Recognition of a MarR family regulator by a helical minibinder

A protein surface that mixes nonpolar side chains with charged ones sets a binder two tasks. It must fit the nonpolar groups closely enough to exclude water, and it must leave each nearby charge either solvated or suitably paired. The site considered here, on a MarR family winged helix-turn-helix transcriptional regulator from Commensalibacter, is such a surface, formed from helices and adjoining loops. All structures and effects on binding described here are computational predictions, not measurements.

The target sequence is: MNDKLSSIVKQSAKKQFRLTVRQFAIMTMVYMDGIEDSTGYYANDLNLSRADVCKALNRLEEIHLVKREKHLCDDRKIKVTKTDTGIQYMRNIGAIH

The starting binder, of 63 residues, is: MNIRELAKKLKKGEAKKLGKEARAFVRENKDEFDDEEYDYVMEIINNYFEALLLFIEVKEKKQ

Computed backbone of the complex, before any changes:
Amino acid sequence: MNDKLSSIVKQSAKKQFRLTVRQFAIMTMVYMDGIEDSTGYYANDLNLSRADVCKALNRLEEIHLVKREKHLCDDRKIKVTKTDTGIQYMRNIGAIH
Amino acid sequence: MNIRELAKKLKKGEAKKLGKEARAFVRENKDEFDDEEYDYVMEIINNYFEALLLFIEVKEKKQ
Repeated sequence: MNDKLSSIVKQSAKKQFRLTVRQFAIMTMVYMDGIEDSTGYYANDLNLSRADVCKALNRLEEIHLVKREKHLCDDRKIKVTKTDTGIQYMRNIGAIH
Repeated sequence: MNIRELAKKLKKGEAKKLGKEARAFVRENKDEFDDEEYDYVMEIINNYFEALLLFIEVKEKKQ
């Protein structure tokens, strides 16, 4: 157990992503729960403003841990989707297999 | 078990106790890490349990 914990940390330290609690919670919803949904879904589920969630999603997308797909500019059908980098991050910290 | 499923089964006090135990385990193994690695592991643990507490709080408000 100690050897696996040490290995995970040392591997992750070279590709450090320093997330806020809000950013991390969103990551767990996307990657552990499989929730690929709109900003409004996360805002409602986390009891946060849409602005706060949008800010967290902007940062996560900036560092490539998620991406957003927009169907129409004046339609609110934007969903958050997984990335390879996000999957690797969640695996490296032991949150998913 | 994912974090939101765990939040459905735990109260705040239980989640806080698990967090303290996880932090104690890492602290007792501090020699396995340099200072930066130790701080990163503690940040991950903090994020995990603070997110768990957040989901517990939201669940309790909806009940």

The binder lays its third helix across target residues Val21, Phe24, Ala25, Met29 and Leu46, while its amino-terminal end approaches target Met32, Asp33 and Asp45. Each trial alters the best design so far, called the parent, and is judged against it. Substitutions are carried forward only when the variant becomes the new parent.

Trial 1 makes the substitution F25M in the binder's second helix, and predicted affinity rises. Neither phenylalanine nor methionine keeps a steady contact with the target here, and elsewhere binder Tyr40 loses its contact with target Ser12. The contacts therefore do not explain the gain. The variant becomes the parent.

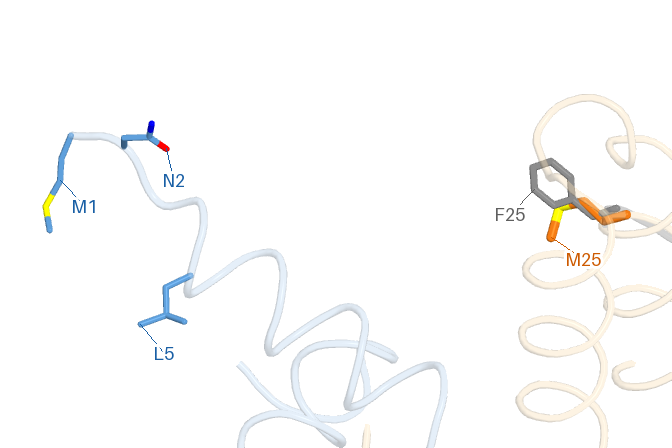
F25M with target Met1, Asn2 and Leu5; in close-ups the old side chain is gray, the new one orange and the target's residues blue. In every panel, a dashed line is a polar contact in that particular model; a bond that most other predictions lack is treated as absent in the text.

Trial 2, E43R in the third helix, is predicted to weaken binding. Binder Glu43 lies against target Arg18 and forms a salt bridge with it, whereas arginine brings a second positive charge to the same spot. Repulsion is the likely cost, and the return of the contact between binder Tyr40 and target Ser12 does not make up for it.

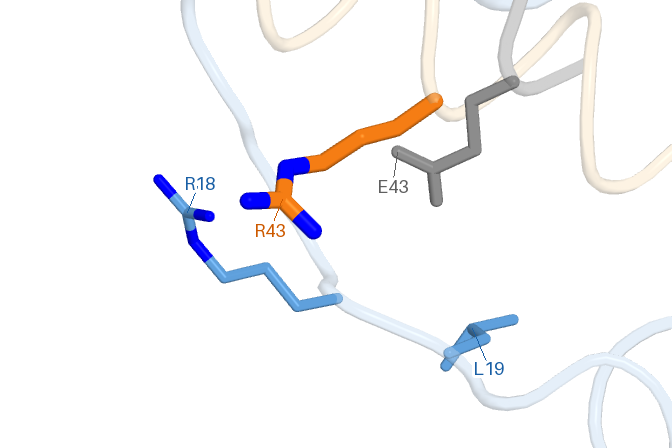
E43R with target Arg18 and Leu19.

Trial 3 combines N2V, E50Y and A51G, and predicted affinity falls steeply. In the parent, binder Asn2 hydrogen bonds to target Asp33 and the backbone of Met32, while binder Glu50 and Ala51 rest on target Val21 and Ala25, respectively. The variant cannot be placed reliably on the target. Valine has no side-chain hydrogen bonding group, tyrosine adds bulk and glycine tends to loosen a helix, so any of them could contribute.

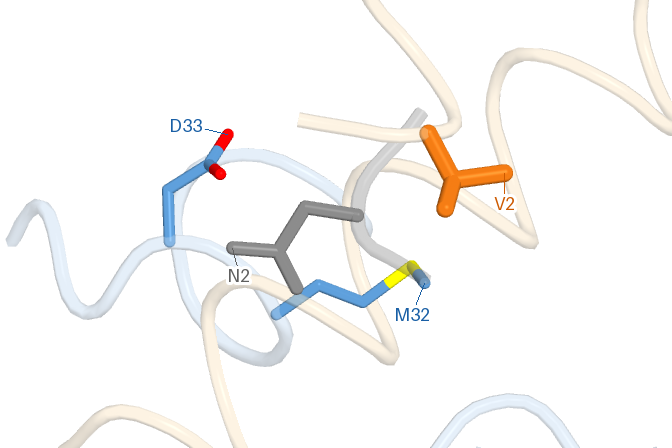
N2V with target Met32 and Asp33, the variant laid onto the parent's pose.

Trial 4 introduces L54E, which is predicted to impair binding severely. Binder Leu54 makes a nonpolar contact with target Leu46, and with glutamate there the modelled complex has no dependable arrangement. A carboxylate is costly to remove from water, and a leucine neighbour probably offers it little in return.

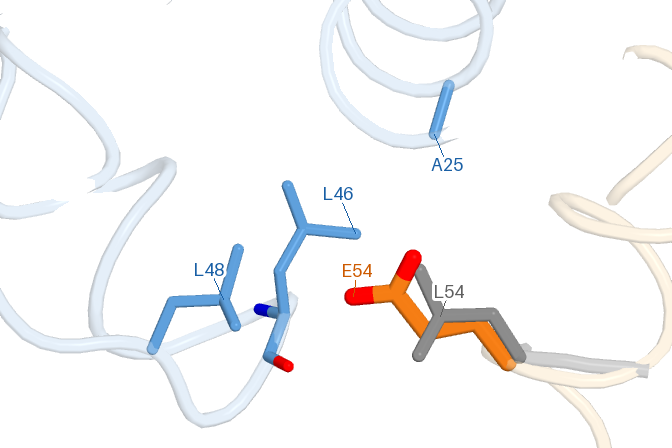
L54E with target Ala25, Leu46 and Leu48, the variant laid onto the parent's pose.

In trial 5, R4K, N47W and F55I together are predicted to weaken binding greatly. In the parent, binder Arg4 forms salt bridges with target Asp33 and Asp45. Binder Asn47 hydrogen bonds to the backbone of target Leu19 and lies against target Phe24, and binder Phe55 covers target Ala25, Met29 and Leu46. The variant's position is uncertain, and the loss cannot be assigned to any one substitution.

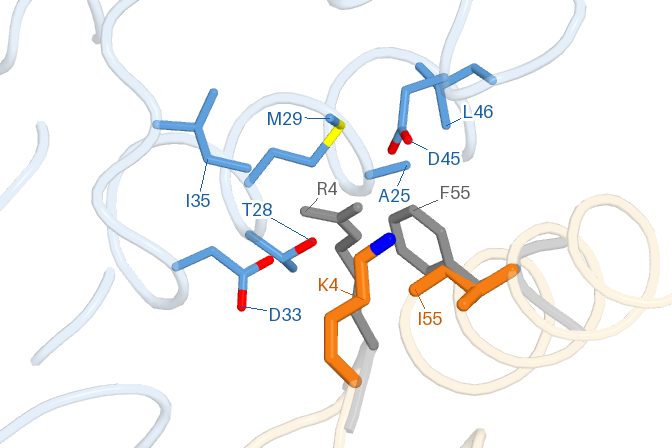
R4K and F55I with target Ala25, Met29, Asp33, Asp45 and Leu46, the variant laid onto the parent's pose.

Trial 6 makes R4N in the first helix, and predicted affinity falls sharply. Binder Asn4 still touches target Asp33 and hydrogen bonds to it, but the salt bridges are gone, as is the hydrogen bond from binder Asn2 to the backbone of target Met32. A short, neutral amide appears to be a poor replacement for a long cation beside this acidic patch.

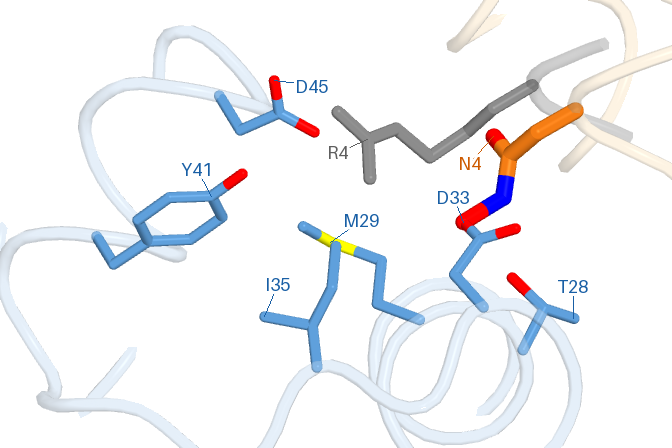
R4N with target Met29, Asp33, Tyr41 and Asp45.

Trial 7 joins R4I, E36R and E50K, with a large fall in predicted affinity. Isoleucine removes the charge that paired with the target aspartates, and lysine reverses the charge of the residue lying on target Val21. Binder Glu36 has no steady contact to lose. No trustworthy binding geometry emerges, and the individual effects remain unresolved.

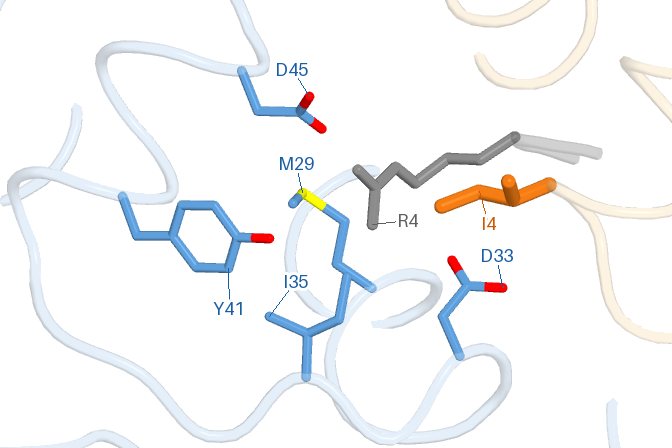
R4I with target Asp33, Ile35 and Asp45.

The substitution in trial 8, R4M, is predicted to impair binding greatly. Methionine keeps contact with target Asp33 but cannot form salt bridges, and binder Asn2 again loses its bond to the backbone of target Met32. Since methionine has much of arginine's length and flexibility, the result suggests that the charged tip is what matters.

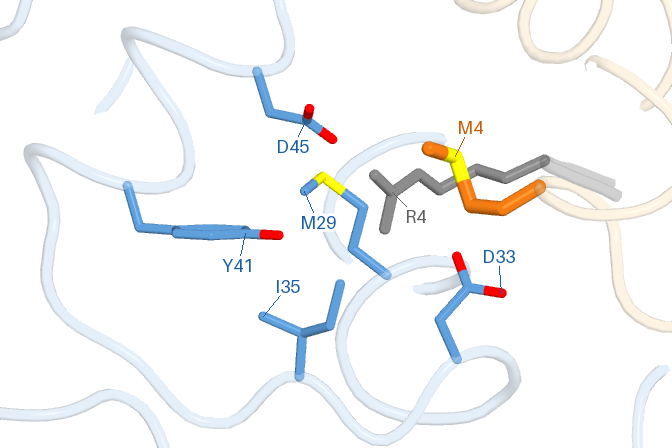
R4M with target Met29, Asp33 and Asp45.

Trial 9 makes F55I alone, and predicted affinity falls far below the parent's. Where the binder's aromatic ring spanned target Ala25, Met29 and Leu46, the variant finds no well-defined fit. Isoleucine is also nonpolar, but it is shorter and branches next to the backbone, so it may lack the reach or shape for this patch. This substitution could by itself account for trial 5, which leaves the effects of R4K and N47W unknown.

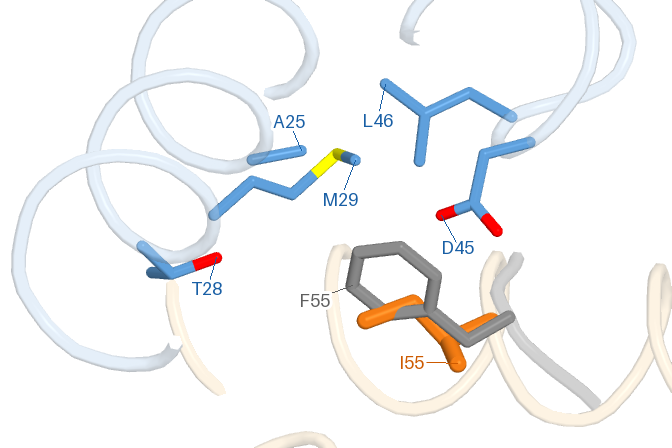
F55I with target Ala25, Met29 and Leu46.

Trial 10 combines Y48S, A51H and K62R and is predicted to weaken binding severely. In the parent, binder Tyr48 only grazes target Phe24, and binder Lys62 only grazes target Asn44 and Asp45, whereas binder Ala51 sits directly against target Ala25. Crowding by histidine is a plausible cause, but it is not tested alone, and the variant's placement is too uncertain to show it.

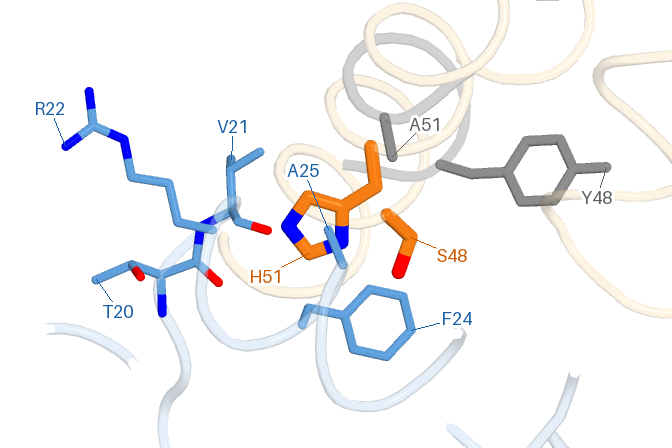
A51H and Y48S with target Val21, Phe24 and Ala25.

Trial 11 introduces N2S just before the first helix, and predicted affinity rises greatly. Serine keeps the contact with target Met32 and the hydrogen bond to target Asp33, although the bond to the Met32 backbone is lost. Target Asp33 also loses its salbridge partner, binder Arg4, and now has the like charge of binder Glu5 nearby. These changes do not explain the gain. Serine often stabilizes the start of a helix by capping it, which is one possible reason. The new parent carries N2S and F25M.

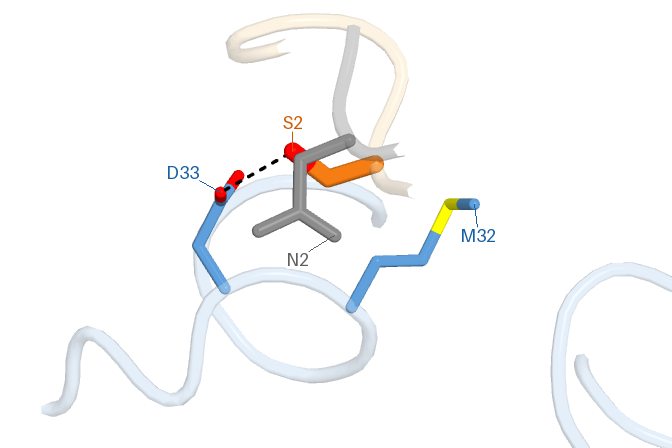
N2S with target Met32 and Asp33.

In trial 12, R4D is predicted to impair binding severely. Arg4 of the new parent lies along target Asp33 and Ile35 and pairs with target Asp45. Aspartate would set a negative charge among these carboxylates, and repulsion probably explains why the variant has no settled position on the target.

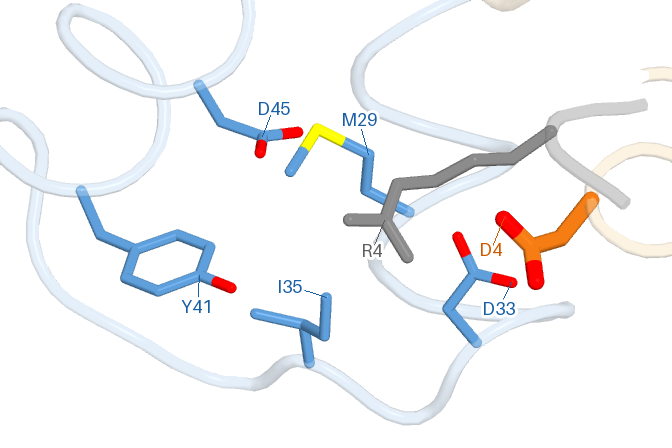
R4D with target Asp33, Ile35 and Asp45.

Trial 13, I45V, leaves predicted affinity essentially unchanged. Although this position is on the binder's third helix, neither side chain makes lasting contact with the target, so the missing methylene seems to matter little. The parent keeps Ile45.

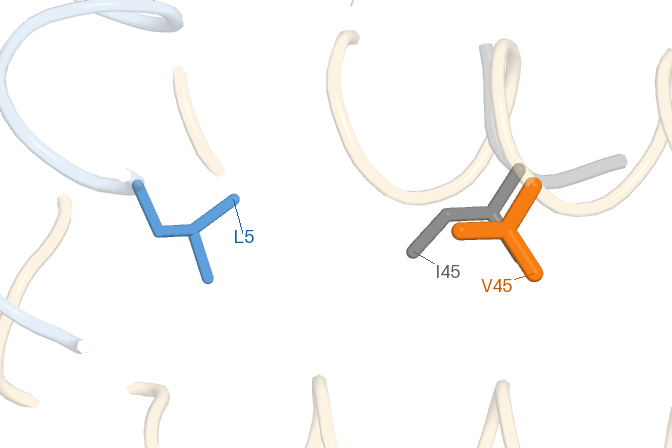
I45V with target Leu5.

Trial 14 makes R4N in the parent that carries Ser2, and predicted affinity again falls steeply. Asparagine only brushes target Asp33, giving up the contact with target Ile35 and the salt bridge to target Asp45. Binder Glu5 is no longer close to target Asp33, and binder Tyr40 loses a contact with target Gln16. The gain from serine evidently does not make arginine dispensable.

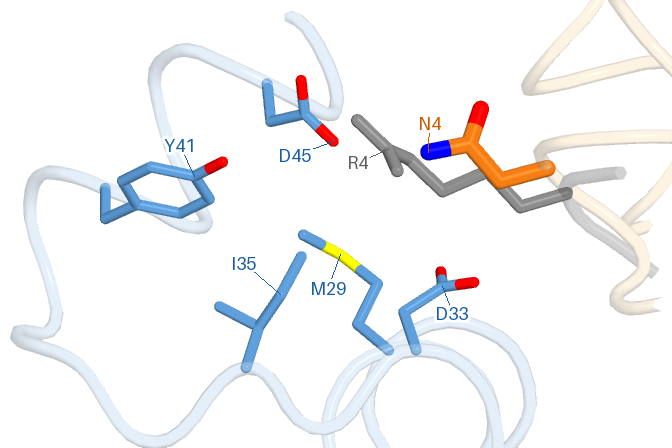
R4N with target Asp33, Ile35, Tyr41 and Asp45.

Trial 15 introduces V58P, which is predicted to weaken binding. Binder Val58 touches target Leu46 and Asn47, and proline retains only the latter contact. Proline also lacks the amide hydrogen needed for helical hydrogen bonding, so local distortion may add to the loss of nonpolar contact.

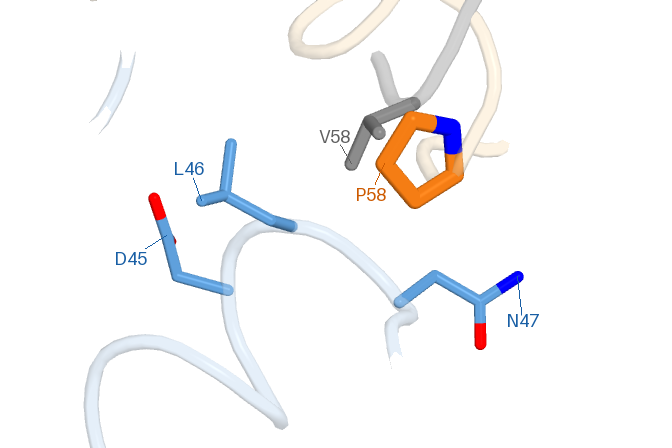
V58P with target Asp45, Leu46 and Asn47.

Trial 16 combines E43N, F55M and V58A and is predicted to strengthen binding. Binder Asn43 gives up the salt bridge and only skims target Arg18 and Leu19. Binder Met55 reaches target Ala25, Met29 and Leu46, as phenylalanine did, and binder Ala58 keeps target Leu46 while releasing target Asn47. Elsewhere, binder Tyr40 leaves target Gln16, and binder Lys62 settles against target Asp45 and hydrogen bonds to its backbone. Slimmer side chains may let the end of the helix sit closer, although no single substitution can be credited. All three pass into the new parent.

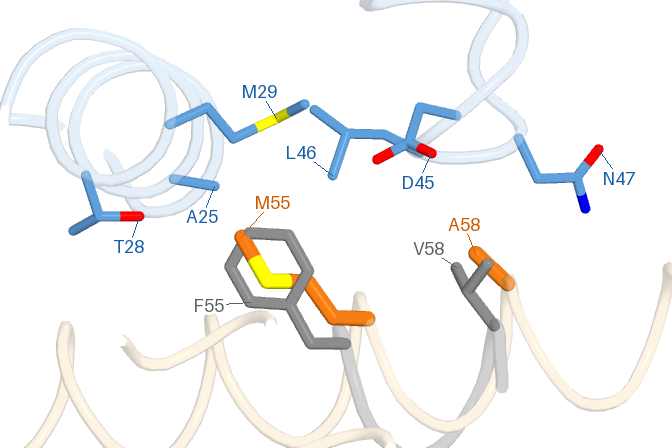
F55M and V58A with target Ala25, Met29, Asp45, Leu46 and Asn47.

With M25I, E36D and I44E in trial 17, predicted affinity falls. Binder position 25 still has no steady target contact, and binder Asp36 loses the faint contacts that glutamate made with target Lys15 and Arg18. Binder Glu44 still meets target Ile93, while binder Ile3 loses contact with target Thr28. Placing a charge against the nonpolar Ile93 is a plausible cost, but its effect is not isolated. The parent is retained.

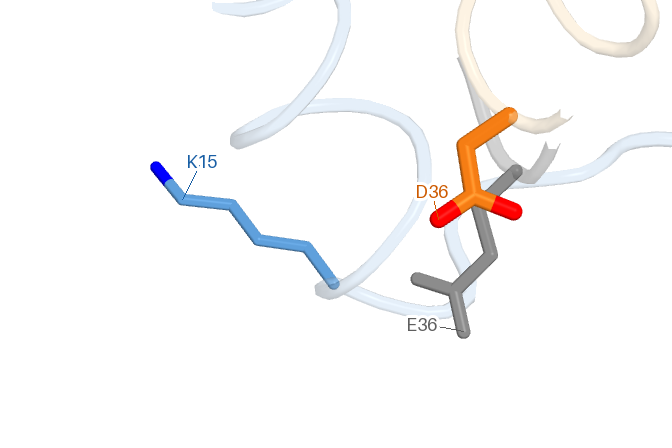
E36D with target Lys15.

The best design is that of trial 16, which carries N2S, F25M, E43N, F55M and V58A and is predicted to bind far more strongly than the starting binder.

Its sequence is: MSIRELAKKLKKGEAKKLGKEARAMVRENKDEFDDEEYDYVMNIINNYFEALLLMIEAKEKKQ

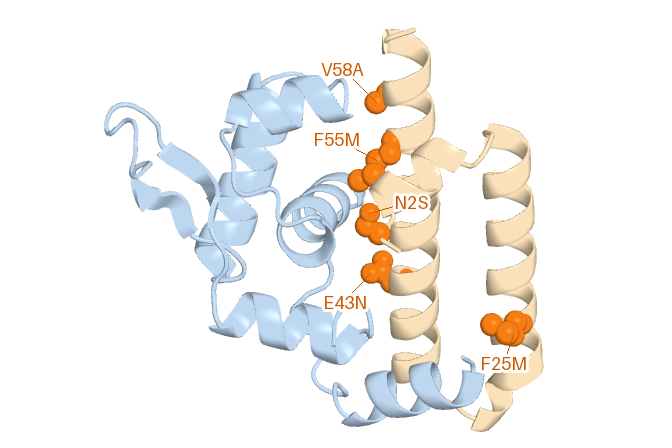
The final complex, with the target pale blue, the binder pale orange and the side chains that differ from the start as orange spheres.

The predictions favor a binder that covers the target's nonpolar patch and engages the acidic residues beside it. At the amino-terminal end, they prefer serine to asparagine at binder position 2, next to target Met32 and Asp33. They strongly favor arginine at position 4, which in the final model pairs with target Asp45, hydrogen bonds to target Tyr41 and lies along target Met29, Asp33 and Ile35. Binder Lys62 also pairs with target Asp45.

Along the third helix, the favored design sets Ile44 on target Ile93, a small Ala51 on target Ala25, Leu54 on target Leu48 and Ala58 on target Leu46, while binder Asn47 hydrogen bonds to the target backbone at Leu19. Position 55 appears to need a nonpolar side chain with reach, such as methionine or phenylalanine. The evidence for positions 44, 47, 51 and 62 is weaker, since they change only in combination with others. The predictions disfavor asparagine, methionine or aspartate at binder position 4, a positive charge at 43 facing target Arg18, a carboxylate at 54, isoleucine at 55 and proline at 58.